# Shaping an antibody interface against YmgB/AriR

The target, biofilm development protein YmgB/AriR: MSHYVQGQNEDILKIVGRAVLTLHIHGEALSSDKVSSMIACYAEEEPVSDEENQRLYALAIQMLS

The starting binder, an antibody Fv: VH: EVQLQQSGVELVRAGSSVKMSCKASGYSSTISGINWVKQRPGQGLEWIGYNLSDKFPPTYNEKFKGKTTLTVDKSSNTAYMQLRSLTSEDSAVYFCARGIVRDDPLTMRYWGQGTTLTVSS VL: DIQMTQIPSSLSASLGDRVSISCRASQDIYDYLNWYQQKPDGTIKLLIYFADELHSGVPSRFSGSGSGTDYSLTISNLEQEDIATYFCQQTFGSSVTFGGGTKLEIK

Predicted complex (target, then binder):
Amino acid sequence: MSHYVQGQNEDILKIVGRAVLTLHIHGEALSSDKVSSMIACYAEEEPVSDEENQRLYALAIQMLS
Amino acid sequence: EVQLQQSGVELVRAGSSVKMSCKASGYSSTISGINWVKQRPGQGLEWIGYNLSDKFPPTYNEKFKGKTTLTVDKSSNTAYMQLRSLTSEDSAVYFCARGIVRDDPLTMRYWGQGTTLTVSS
Amino acid sequence: DIQMTQIPSSLSASLGDRVSISCRASQDIYDYLNWYQQKPDGTIKLLIYFADELHSGVPSRFSGSGSGTDYSLTISNLEQEDIATYFCQQTFGSSVTFGGGTKLEIK
Repeated sequence: MSHYVQGQNEDILKIVGRAVLTLHIHGEALSSDKVSSMIACYAEEEPVSDEENQRLYALAIQMLS
Repeated sequence: EVQLQQSGVELVRAGSSVKMSCKASGYSSTISGINWVKQRPGQGLEWIGYNLSDKFPPTYNEKFKGKTTLTVDKSSNTAYMQLRSLTSEDSAVYFCARGIVRDDPLTMRYWGQGTTLTVSS
Repeated sequence: DIQMTQIPSSLSASLGDRVSISCRASQDIYDYLNWYQQKPDGTIKLLIYFADELHSGVPSRFSGSGSGTDYSLTISNLEQEDIATYFCQQTFGSSVTFGGGTKLEIK
């Protein structure tokens, strides 16, 4: 558990950072709700069978709530 | 692989409206990052706008605000473009094209076959 | 809007040749530059993205280069299937514009 926390945090930061940049570039407001909506778009685009990515998206959304 | 199937040829009278469709299919397909592009006969490509997803309002090229309405229907995996107050200047082939929202939704990785619109007087 | 000037507007070359198409932006676009191919039947596909990244399934005889305001598409060892019109596109920010296109014919 603990040995994965640092890598998981980096992955979540990359996901959140990408979402923030995309929102900014496309003229959307920067808010936790908007960032969560963007990450939900990533989850919907990707296969549900990609369980690790889907878990990271869900966790990032939860942390922003 | 993602495929975009566009609705068929449209022949319409000036002053009317038309609504054309772009249906996404394929593995893990979703209706996101859908761009619309206009090409008049013998001419280049002109970006109309895009739907990032059903969770955000559409973004329009300033030139096409007021002329077009872009919508998505998530349940049918279909994007729509409505053109109003048609004139002969609207006669063109219209493409839908999908970018990947996580990468760059404006990099159009998948293209529909195009819908030819002819506006008669 | 960022204007994209594409040169030449048309080009005639022989099978096996190496050709280059130029695309100039009216301001820096920081490598947010894509290349598309439109076949004579009207179908369009992505060739190059982010100035020099080869899209999946595109032959390696296609390559992109450039930076700042000046970008090029190079096609080496021309083949019959390369008969097409080529367009550049900038995606810097939310403003999207295309170059005017280059029609490639093979003698």

Binder residues carry the prefix H: (heavy chain) or L: (light chain) and are numbered sequentially along each chain, not by an antibody scheme. Numbered residues without a prefix belong to the target.

The site was mostly helical. In the starting design, H:Phe56 of CDR-H2 lay on a largely nonpolar patch around Leu23, Met38 and Cys41. Nearby ran an acidic stretch, where Glu44 paired with H:Lys55 and H:Lys74, Glu45 with H:Arg98, and Glu46 with H:Arg102. Elsewhere, His26 met H:Tyr50, H:Pro105 and H:Leu106.

Both the structures and the effect of each swap on binding were judged by computation, not measured.

## CDR-H2 and the Met38 patch

Within the binder, swapping H:Phe56 to Trp decreased the predicted affinity. The indole reached the same residues as the phenyl ring (Leu23, Glu28, Lys34, Ser37, Met38 and Cys41), but neighbouring H:Lys55 came away from Ser37 and Ala40. The larger ring may have disturbed the loop without finding new partners.

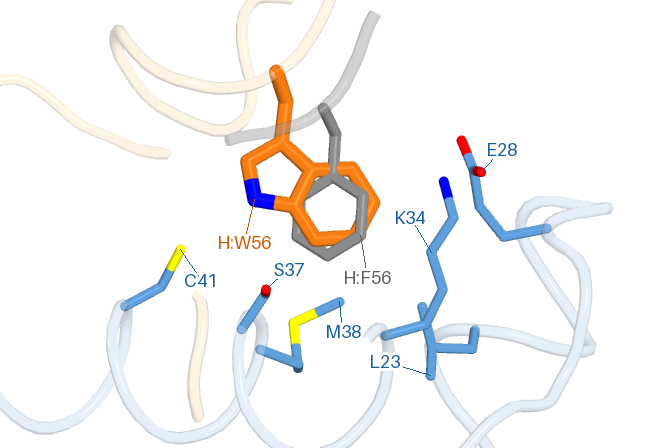
H:Phe56 to Trp beside Leu23, Met38 and Cys41, with the old side chain gray, the new one orange and target residues blue. In every panel, a dashed line is a polar contact in that particular model; the text follows the consensus of the predictions, so the two can differ.

Relative to the working design, still the starting sequence, H:Phe56 to Trp combined with H:Leu106 to Tyr in CDR-H3 was predicted to disfavor complex formation. The tyrosine rested on His26 as the leucine had, but the tryptophan now met only Asp33 and Lys34. H:Tyr50 let go of His26, and H:Ser32 lost its hydrogen bond to Glu45. New contacts from H:Leu52 and H:Val101 to the patch apparently did not compensate.

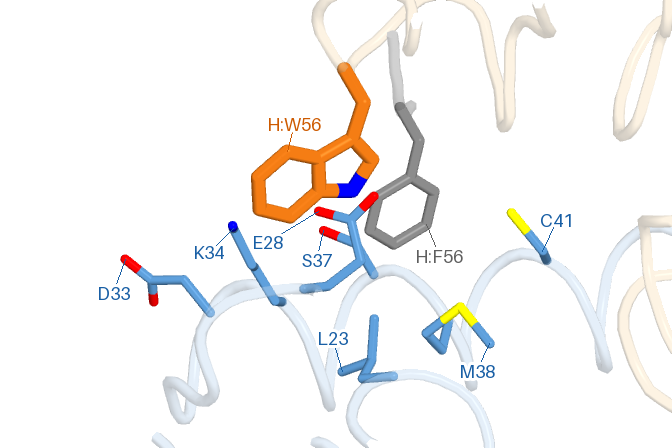
H:Phe56 to Trp, shown with Leu23, Asp33, Lys34 and Met38.

## CDR-L3 near Ile25, and the patch again

Computationally, the binder carrying L:Ser94 to Gly bound favorably compared with the working design, and took its place. This CDR-L3 serine had made no lasting contact, whereas glycine grazed Ile25 and His26. Meanwhile, H:Ser28 lost its hydrogen bond to the Glu45 backbone and H:Phe56 left Lys34. These contacts hardly explain the gain, though glycine's small size and backbone freedom may have let the loop settle more comfortably.

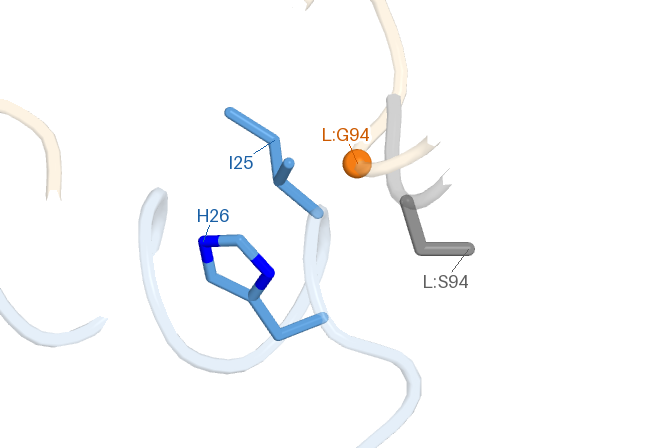
L:Ser94 to Gly, shown with Ile25 and His26.

The L:Gly94 to Thr variant looked like a step backward in the predictions. Threonine kept a faint touch on Ile25 but none on His26. Since serine and threonine both fared worse than glycine, a side chain here plausibly restricted the loop while offering the target little.

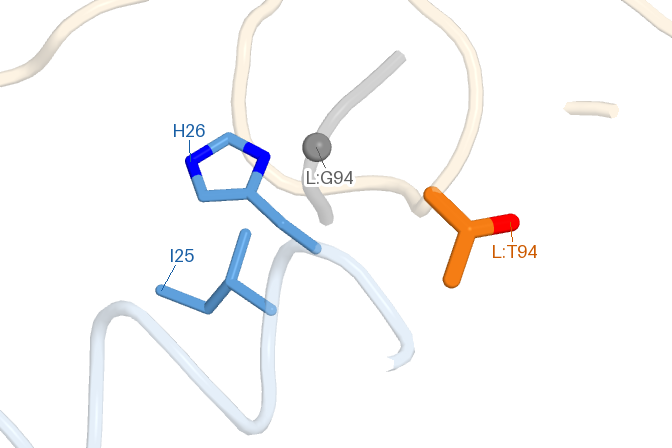
L:Gly94 to Thr beside Ile25 and His26.

In the model, H:Phe56 to Ile together with L:Gly93 to Ser rendered the binder less sticky toward the target. Isoleucine kept Glu28, Ser37 and Met38 but missed Leu23 and Cys41, while the serine brushed Ile25 just as glycine had. CDR-H3 gained contacts with Thr22, Met38 and Cys41, but H:Ser32 lost its bond to Glu45. A short, branched side chain probably covered the patch less well than a flat ring, although neither swap was tested alone.

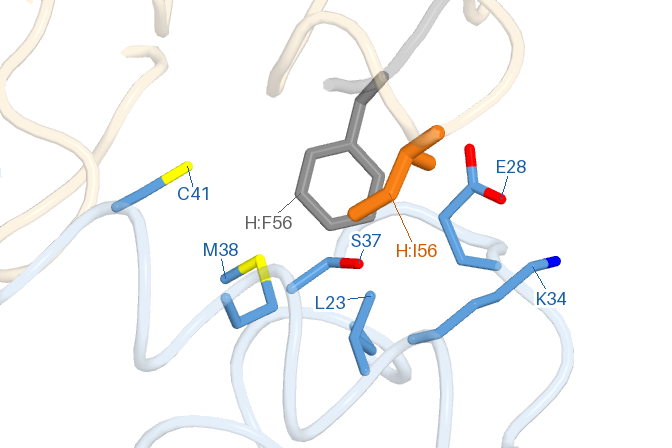
H:Phe56 to Ile among Leu23, Glu28, Met38 and Cys41.

## CDR-H1, CDR-H3 and the charged surface

Once H:Ser32 was swapped to Arg in CDR-H1, the binder was expected to hold the target far more loosely. Serine had hydrogen-bonded to Glu45. Arginine lay against both Glu44 and Glu45 and formed a salt bridge with Glu44, while H:Arg98 lost its own bridge to Glu45. Positive charge generally suits an acidic surface, but this long side chain seems to have disrupted a network that a small hydroxyl fitted.

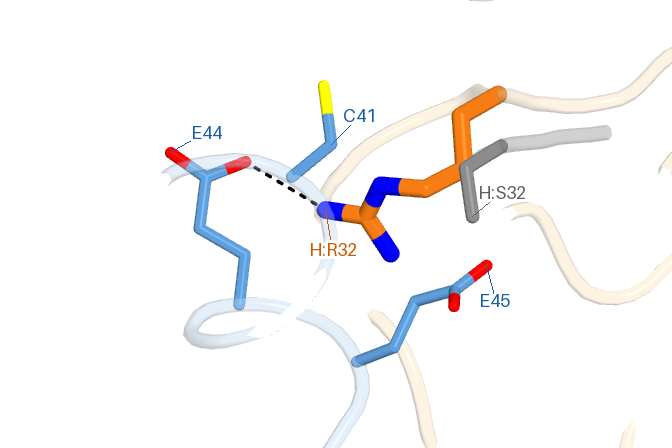
H:Ser32 to Arg, shown with Cys41, Glu44 and Glu45.

Within CDR-H3, changing H:Asp103 to Ser lowered the computed affinity. Aspartate had only skimmed Arg18, and serine made no lasting contact. Opposite charges attract without close packing, so the aspartate may have offset the repulsion between Arg18 and nearby H:Arg102.

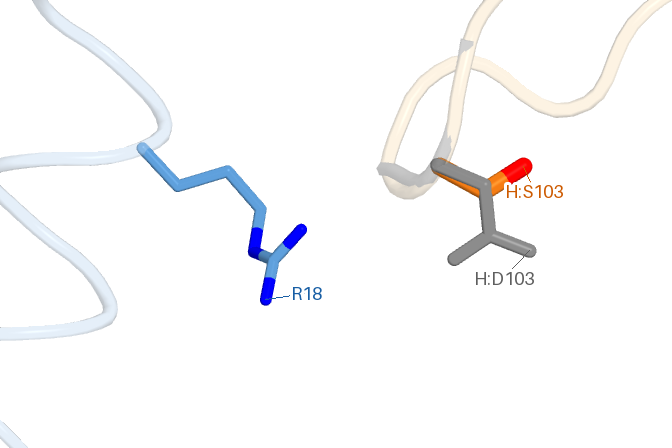
H:Asp103 to Ser, shown with Arg18.

Relative to the working design, H:Arg98 to His plus L:Gly93 to Leu seemed to leave modelled complex formation about unchanged, and neither was kept. The salt bridge to Glu45 gave way to a glancing histidine contact, and leucine, like glycine, only brushed Ile25. H:Lys55 also left Ala40, and H:Pro105 left His26. Either that bridge was dispensable or the leucine compensated in a way the contacts did not reveal.

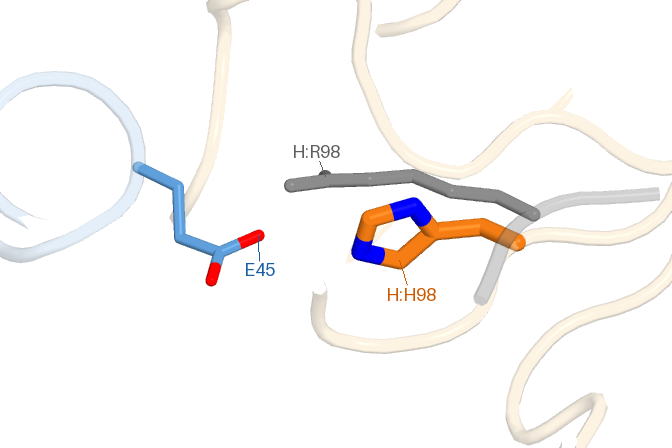
H:Arg98 to His beside Glu45.

By computation, the variant carrying H:Ser29 to Asn bound comparably to the working design and was set aside. Neither residue at this CDR-H1 position engaged the target steadily, so exchanging one small polar side chain for another presumably changed little.

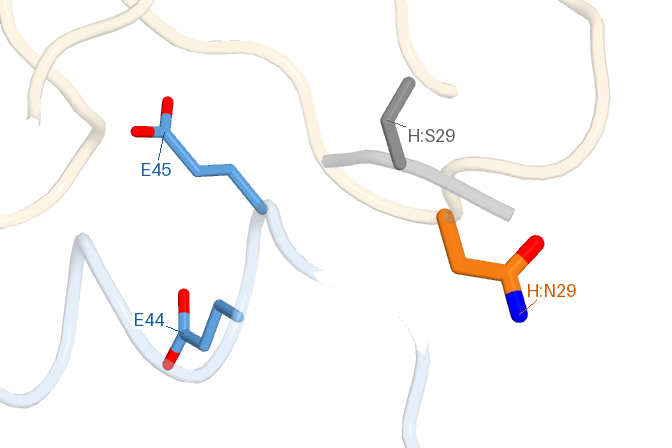
H:Ser29 to Asn, shown with Glu44 and Glu45.

## The heavy-chain loops along the Ser37 to Glu45 helix

The H:Phe56 to Asn variant looked, in the predictions, like a wash, and phenylalanine stayed. The ring's broad packing was replaced by a hydrogen bond to Ser37, and the binder shifted on the target. H:Tyr50 left His26 and joined H:Thr59 in hydrogen-bonding to Glu28, while H:Ser32 lost Glu45. The new polar contacts may have balanced the lost packing. Similar outcomes can thus conceal different interfaces.

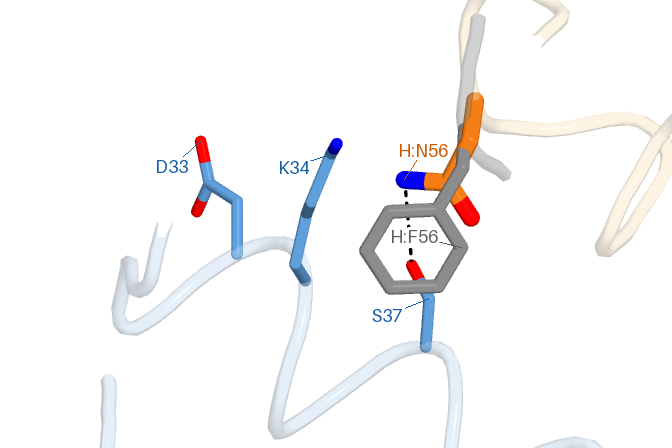
H:Phe56 to Asn near Asp33, Lys34 and Ser37, with the old binder laid onto the new pose.

As modelled, H:Lys55 to Gly with H:Val101 to Ala made the binder much less sticky. The lysine had lain against Ser37 and Ala40 and paired with Glu44, whereas glycine offered only a backbone hydrogen bond to Lys34. In CDR-H3, alanine retained the Tyr42 contact and the backbone bond to Glu45 but no longer packed against that glutamate, which also lost its bridge to H:Arg98. L:Tyr32 gained a contact with Ile25. Trimming both side chains probably removed too much support along the helix, though their shares of the loss could not be separated.

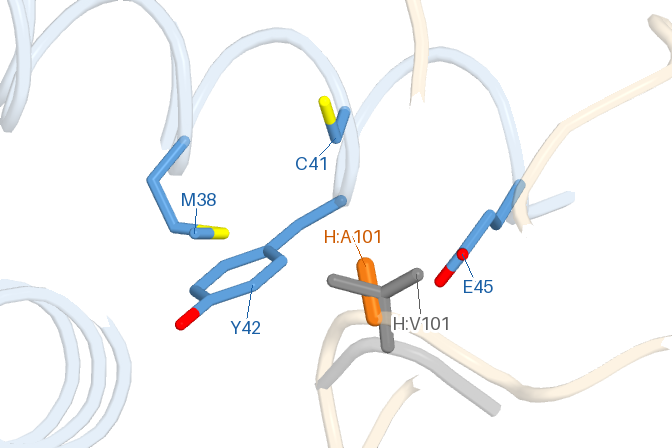
H:Val101 to Ala among Met38, Cys41, Tyr42 and Glu45.

Once H:Tyr27 to Ile and H:Phe56 to Ile were introduced, the binder was predicted to bind more loosely. The first swap removed a CDR-H1 contact with Pro47, a ring against which aromatic side chains often stack well. H:Ile56 reached Leu23, Glu28, Lys34 and Met38 but not Ser37 or Cys41. H:Val101 picked up Met38 and Cys41, yet H:Lys74 and H:Arg98 lost their salt bridges. Both variants containing H:Ile56 fared worse, which cast suspicion on it without isolating it.

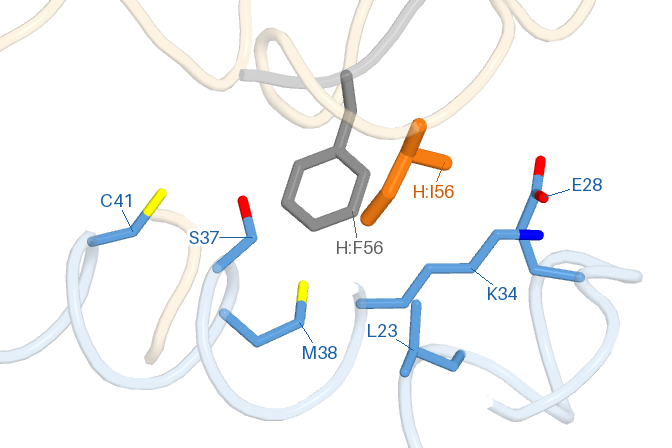
H:Phe56 to Ile, shown with Leu23, Lys34, Ser37, Met38 and Cys41.

Within the working design, now carrying L:Gly94, the H:Phe56 to Trp swap again reduced predicted affinity. Tryptophan kept Leu23, Ser37 and Met38 but lost Glu28 and Cys41, and H:Lys55 once more left Ser37 and Ala40. The same side effect in two backgrounds strengthened the inference that the indole fitted this loop poorly.

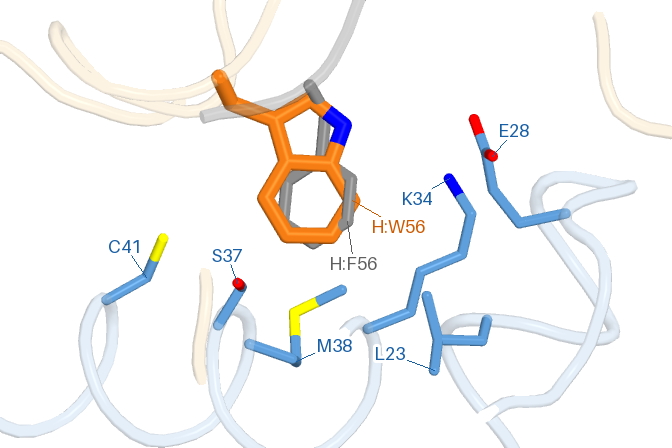
H:Phe56 to Trp among Leu23, Glu28, Ser37, Met38 and Cys41.

Compared with the working design, H:Val101 to Trp was computed to disfavor complex formation strongly. Valine had nestled against Tyr42 and Glu45, with its backbone hydrogen-bonded to the latter. The variant could not be placed reliably on the target, so there were no new contacts to interpret. Lack of room for the bulky indole was a plausible but unconfirmed cause.

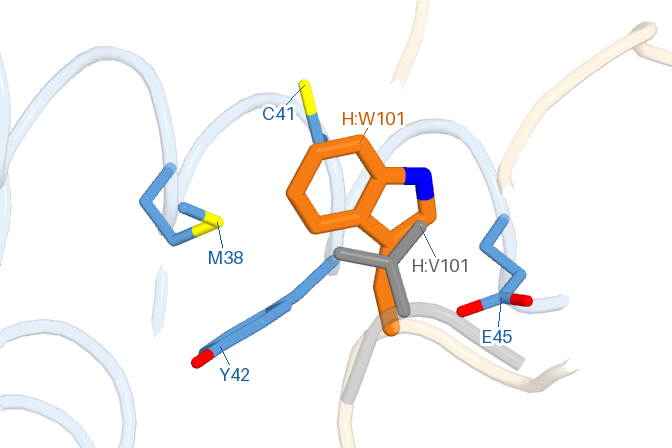
H:Val101 to Trp, shown with Met38, Cys41, Tyr42 and Glu45.

## CDR-H1 and CDR-H2 around Glu44

Computationally, the binder with H:Ser28 to Leu bound about as well as the working design, and the swap was not carried forward. Serine had lightly touched Glu44 and Pro47, and leucine sat more firmly against Pro47. Extra nonpolar contact at this edge of the site appeared to be worth little.

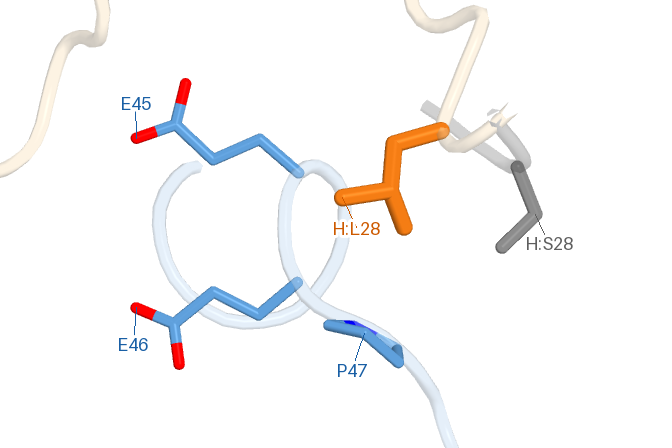
H:Ser28 to Leu beside Glu45, Glu46 and Pro47.

The variant combining H:Tyr50 to Thr and H:Ser53 to Tyr, both in CDR-H2, looked like an improvement in predicted binding and became the working design. Threonine gave up the old tyrosine's packing and hydrogen bond with His26, although H:Leu52 now contacted that histidine. Where H:Ser53 had merely grazed Cys41, the new tyrosine lay across Ser37, Cys41 and Glu44 and hydrogen-bonded to Glu44.

Around it, H:Phe56 regained Lys34, H:Val101 reached Cys41, and H:Asp54 no longer sat close to the like-charged Glu44. H:Lys55 lost its Ala40 contact and its bridge to Glu44. A ring covering the helix, with a hydroxyl for the carboxylate, offered a reasonable explanation, but the gain belonged to the pair of swaps.

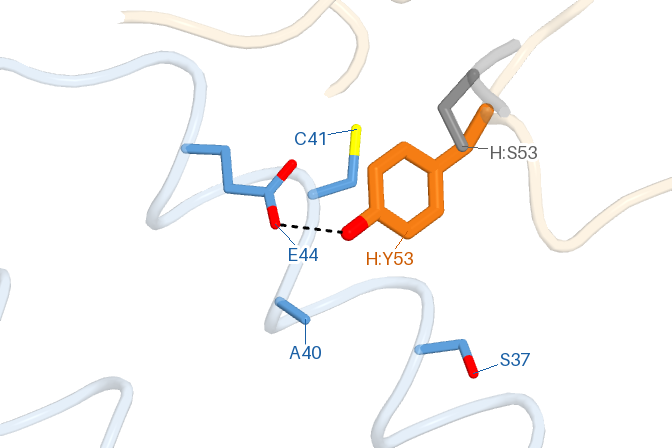
H:Ser53 to Tyr among Ser37, Ala40, Cys41 and Glu44.

## The whole interface

The best design overall carried L:Ser94 to Gly, H:Tyr50 to Thr and H:Ser53 to Tyr. It was predicted to bind far better than the starting design, with moderate confidence in its modelled interface.

Its sequence: VH: EVQLQQSGVELVRAGSSVKMSCKASGYSSTISGINWVKQRPGQGLEWIGTNLYDKFPPTYNEKFKGKTTLTVDKSSNTAYMQLRSLTSEDSAVYFCARGIVRDDPLTMRYWGQGTTLTVSS VL: DIQMTQIPSSLSASLGDRVSISCRASQDIYDYLNWYQQKPDGTIKLLIYFADELHSGVPSRFSGSGSGTDYSLTISNLEQEDIATYFCQQTFGGSVTFGGGTKLEIK

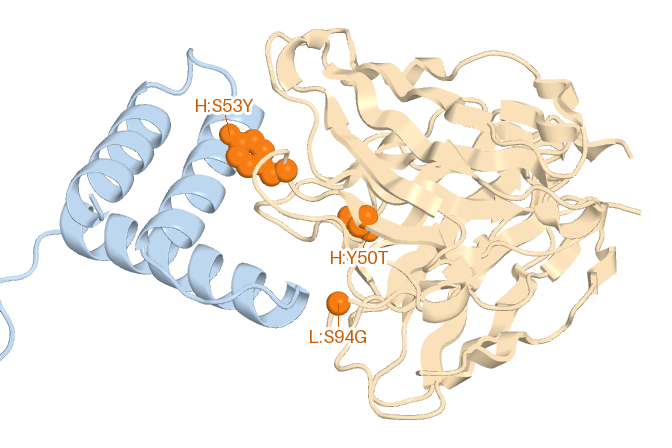
The whole final complex, with the target pale blue, the binder pale orange and the side chains that differ from the start as orange spheres.

The predictions favored an interface carried by the heavy chain. Aromatic rings covered the helical surface, with H:Phe56 on Leu23 and Met38, and H:Tyr53, introduced alongside H:Thr50, spanning Ser37 to Glu44. Around Glu45, they favored a small hydrogen-bonding side chain at H:Ser32 and a compact nonpolar one at H:Val101. Basic H:Lys74, H:Arg98 and H:Arg102 paired with the acidic stretch, although H:Arg98 was replaceable in one double variant. Nonpolar H:Leu52, H:Pro105 and H:Leu106 surrounded His26. At the margins, acidic H:Asp103 and flexible L:Gly94 were preferred despite making little contact.

The predictions argued against tryptophan in place of H:Phe56 or H:Val101, arginine in place of H:Ser32, and trimming H:Lys55 and H:Val101 together. Isoleucine was a doubtful substitute for H:Phe56, and asparagine only broke even, in a shifted pose. Added bulk appeared most promising where it reached more of the helix, and least promising where a smaller residue already fitted.